Point mutations in a minibinder against a MarR family regulator

The target was a MarR family transcriptional regulator from Eubacteriales.

Target sequence: MDERTVRIEENLRRVCYKIKKKGREILNDVDITPPQFEALQYLIYEQNLTIGELSSRMYLACSTVTDLLDRMERNELVKRVKDENDRRIVRIEVLQKGHDLLQSVMETRRKYVAEIMTELSEDTINGIDDSFRIFNEKVEL

Starting binder sequence: EYIEFTEKDVKILKELKKEDPDAFNIFMIYLDQGGPMDYDFAGKYYSKEVIEILEKYVDSENVYDNRDKVV

All structures and effects on binding reported here were computed, not measured.

1. Predicted affinity with E61M was essentially unaltered. Binder loop residue E61 lay against target Y17; methionine kept that contact and also reached target R14. Elsewhere, binder D32 lost its backbone hydrogen bond to target K20, and binder D59 its packing against target R24, possibly offsetting the gain. The starting design remained the template, meaning the best design so far.

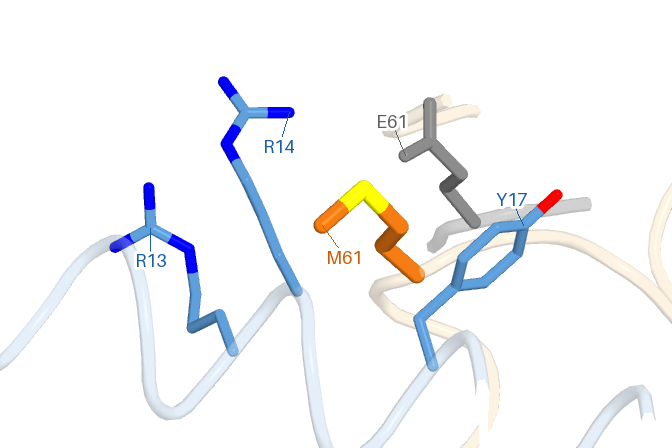
E61M near target R13, R14 and Y17, with the old side chain gray, the new one orange and target residues blue. These views use one predicted model apiece and draw its polar contacts as dashes; only those that persist from model to model count as bonds in the text.

2. The K44A variant fell far below the template in predicted binding. Binder K44, in helix 3, sat near the likewise positive target R71, so removing its charge might have seemed helpful. Yet the alanine variant could not be placed reliably on the target, a result the template's contacts did not explain.

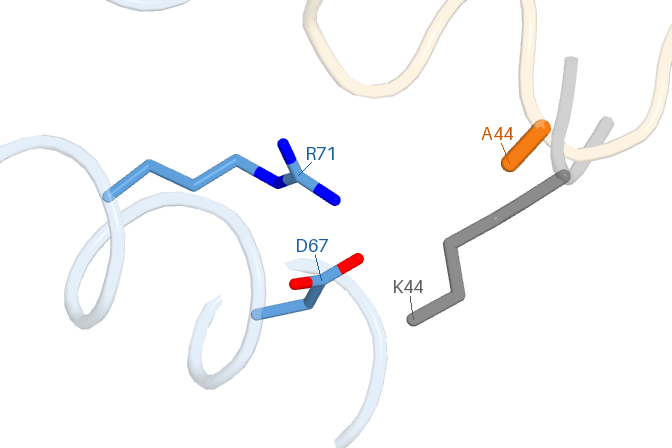
K44A, overlaid on the earlier design's pose, with target D67 and R71.

3. Where D22N was made, modelled affinity climbed. In binder helix 2, asparagine retained aspartate's hydrogen bonds to target T64 and the target A61 backbone, and still rested against A61, though no longer against L60 or T64. Target T64 gained packing from binder I26 and a hydrogen bond from binder Y45, while binder Q33 reached target L27. A neutral amide may suit this uncharged patch because it costs less to remove from water than a carboxylate. This variant became the template.

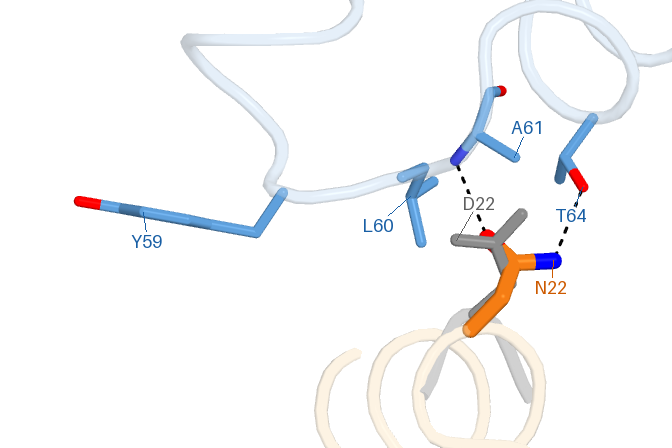
D22N with target Y59, L60, A61 and T64.

4. K44S was predicted to render the binder less potent than the template. In this template, binder K44 formed a salt bridge with target D67 while remaining near target R71. Serine made no lasting contact, and the salt bridge from binder D40 to R71 also disappeared. Together with K44A, this suggested that lysine's reach and charge outweighed any repulsion.

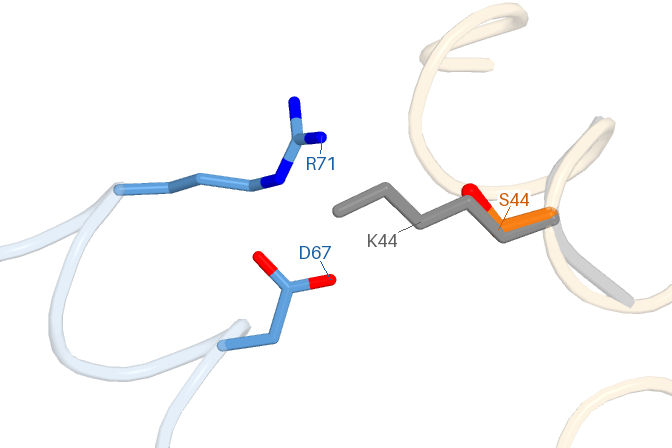
K44S with target D67 and R71.

5. Computed affinity following F41D turned out far lower. Binder F41, in helix 3, had nestled against target D67, L68 and R71; with aspartate, no dependable binding arrangement emerged. Losing the broad aromatic surface and placing a negative charge near D67 probably cost more than any attraction to R71 could repay.

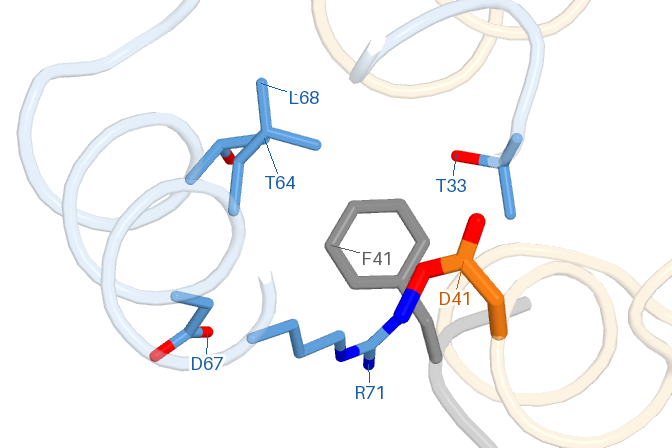
F41D with target T33, T64, D67, L68 and R71.

6. Against the target, D59N made for a worse predicted binder. Binder loop residue D59 had packed and formed a salt bridge with target R24, and made a backbone hydrogen bond to target Y17. Asparagine only grazed R24. New contacts elsewhere, including a hydrogen bond from binder Q33 to target E38, did not compensate. Unlike binder position 22, this site appeared to need its charge.

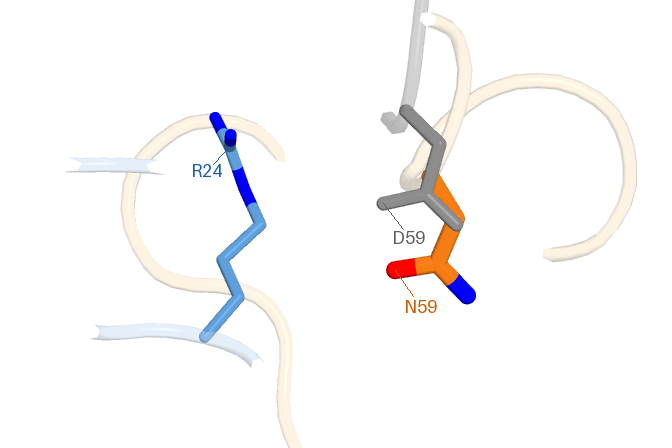
D59N with target R24.

7. Predicted affinity with E61P was severely compromised. Proline met target Y17 as glutamate had, while binder Q33 exchanged contact with target L27 for a hydrogen bond to target E38. These changes hardly explained so large a loss. Since methionine had been tolerated here, proline's restricted backbone may have distorted the binder loop.

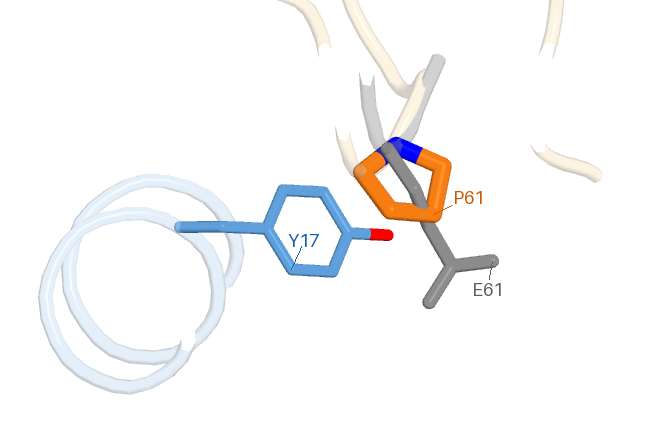
E61P with target Y17.

8. The Q33M variant roughly matched the template in modelled binding and was not retained. Binder Q33, in helix 2, lay against target L27 and P34; methionine preserved both contacts and added target F37. A hydrophobic side chain seemed compatible with this nonpolar patch, but the added contact brought no clear benefit.

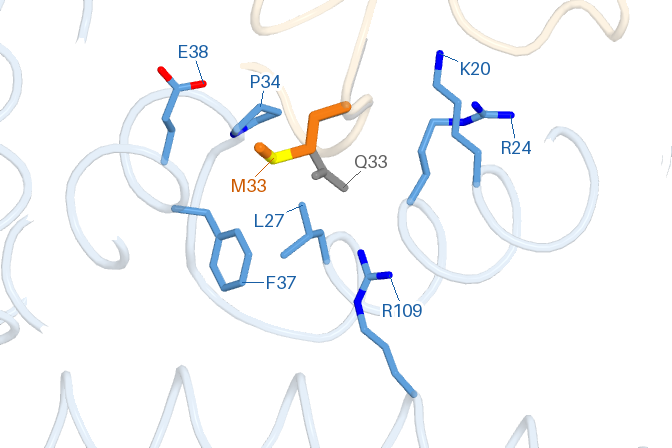
Q33M with nearby target residues, including L27, P34 and F37.

9. Where G34D was introduced, predicted affinity fell. Binder loop residue G34 had only brushed target R24, L27 and P34. Aspartate packed against R24 and formed a salt bridge with it, while binder N22 and P36 gained contacts with target L60 and I32, respectively. These apparently favorable changes did not account for the decline; the loop may have needed glycine's backbone freedom.

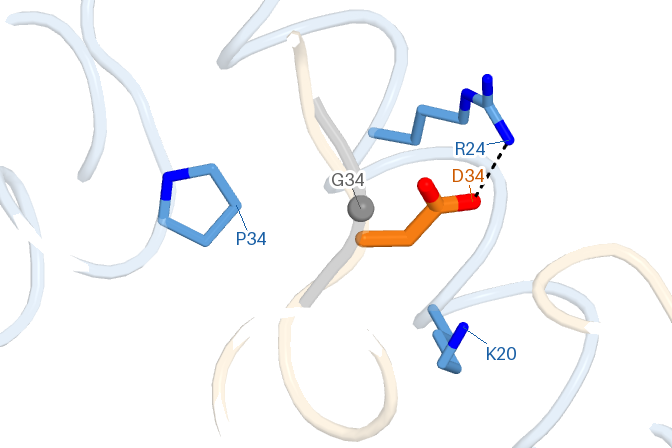
G34D with target K20, R24 and P34.

10. G34L rendered the binder less potent than the template in the predictions. Leucine leaned against target K21 and R24, where glycine had made little contact. However, binder L31 lost its backbone hydrogen bond to target K20, and binder Q33 and P36 parted from target L27 and N28, respectively. With both charged and hydrophobic replacements disfavored, loop geometry seemed the likelier constraint.

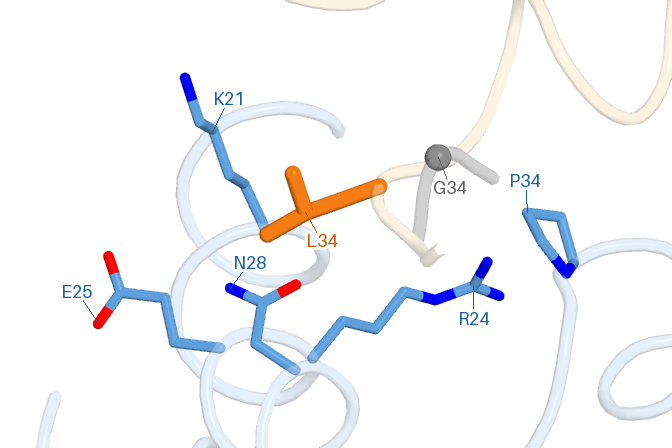
G34L with target K21, R24, E25, N28 and P34.

11. Modelled affinity following Y30K was much lower. Binder Y30, in helix 2, had covered target P34 and P35, and the lysine variant yielded no trustworthy model of the complex. Aromatic rings often stack well on prolines, an interaction that a flexible, charged side chain probably could not replace.

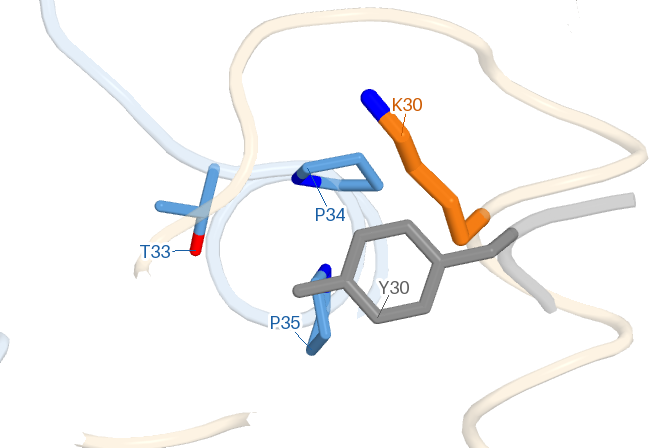
Y30K with target T33, P34 and P35.

12. G35N made for a weaker binder by prediction. Like glycine, asparagine in this binder loop only skimmed target R24, L27, N28 and P34. Binder Q33 switched from target L27 to E38, binder D38 reached target T33, and binder P36 lost target N28. The added side chain may have shifted the loop without contributing a firm contact itself.

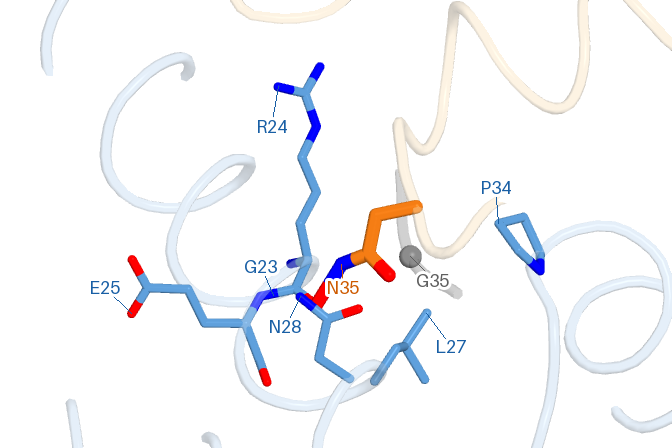
G35N with nearby target residues, including R24, L27, N28 and P34.

13. Computed affinity with M37F was compromised. Binder loop residue M37 had made marginal contact with target T33, and phenylalanine found no stable partner. Binder Q33 again traded target L27 for E38. The contacts offered little explanation, although the rigid ring may have fitted poorly within the binder.

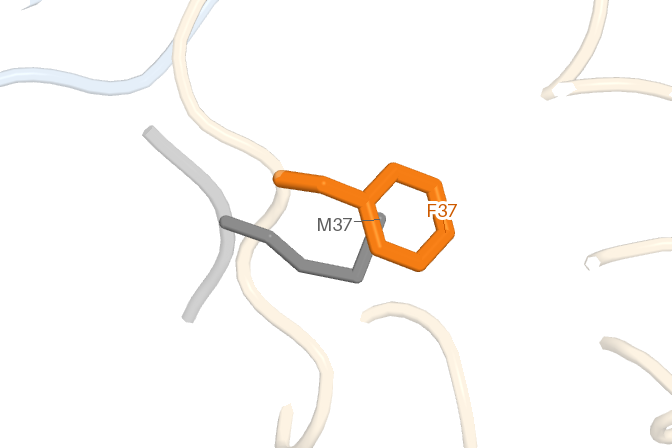
M37F, with no target residue close enough to draw.

14. The G34N variant underperformed the template in predicted binding. Asparagine settled against target R24, which glycine had scarcely reached, and binder Q33 lost target L27. Acidic, hydrophobic and neutral polar replacements had now all engaged R24 and fared worse, supporting the inference that the loop preferred glycine itself.

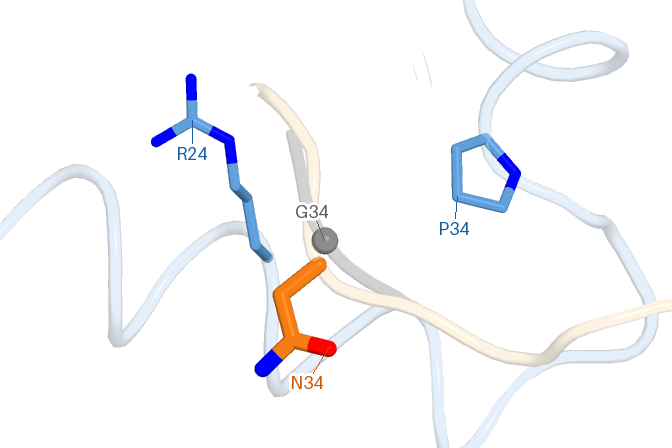
G34N with target R24 and P34.

15. Where Y46L was made, expected affinity rose. Neither residue at this binder loop position contacted the target consistently, so the effect was presumably indirect. Neighboring binder Y45 moved its hydrogen bond from target T64 to D67. Binder F41 and N25 gained packing with target P35 and Y59, respectively, while binder Q33 lost target L27. Leucine may have let binder helix 3 settle differently. D22N/Y46L became the template.

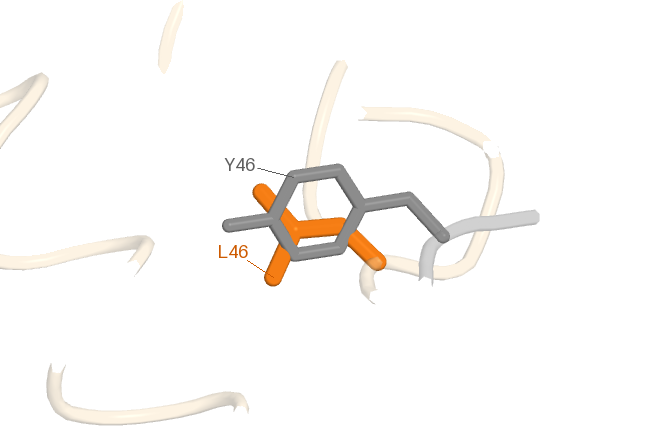
Y46L, with no target residue near enough to show.

16. A42L was predicted to render the binder more potent than the template, and was retained. In binder helix 3, neither alanine nor leucine held a contact with the target. Binder Q33, P36 and D59 gained packing with target L27, I32 and R24, respectively, whereas binder N25, I26 and F41 lost packing with target Y59, L60 and P35. This exchange did not clearly explain the improvement; the larger side chain may have supported the binding face from within.

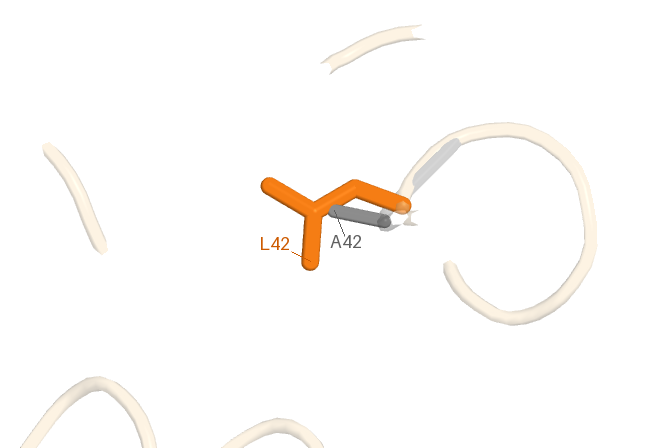
A42L, with no target residue within drawing range.

The best design was D22N/A42L/Y46L, which had a confidently modelled interface and was predicted to bind far better than the starting design.

Final binder sequence: EYIEFTEKDVKILKELKKEDPNAFNIFMIYLDQGGPMDYDFLGKYLSKEVIEILEKYVDSENVYDNRDKVV

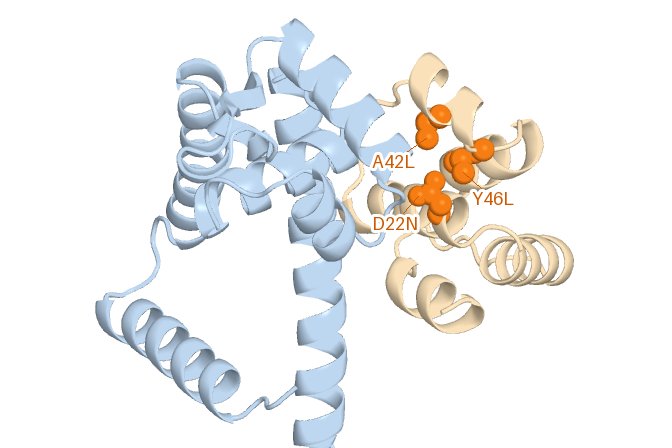
The final complex, with the target pale blue, the binder pale orange and the D22N/A42L/Y46L side chains as orange spheres.

For this target, the predictions favored aromatic side chains at binder Y30, over target P34 and P35, and at binder F41, against target T64, D67, L68 and R71. Binder I26, I29 and P36 supplied further nonpolar contact but were not varied. Beside target A61 and T64, neutral asparagine was preferred to aspartate at binder position 22. Charge was favored where it had a partner: binder K44 with target D67, and binder D59 with target R24. Binder D38 and D40, also unvaried, paired with target R71. Leucines at binder positions 42 and 46 helped without steady target contact, and methionine was tolerated at 33 and 61.

The predictions argued against replacing either of the aromatics at binder positions 30 and 41 with a charged residue, shortening binder K44 or neutralizing binder D59. In the binder's loops, they disfavored proline at 61, phenylalanine at 37 and every tested replacement of G34 or G35, even those that added contacts with the target.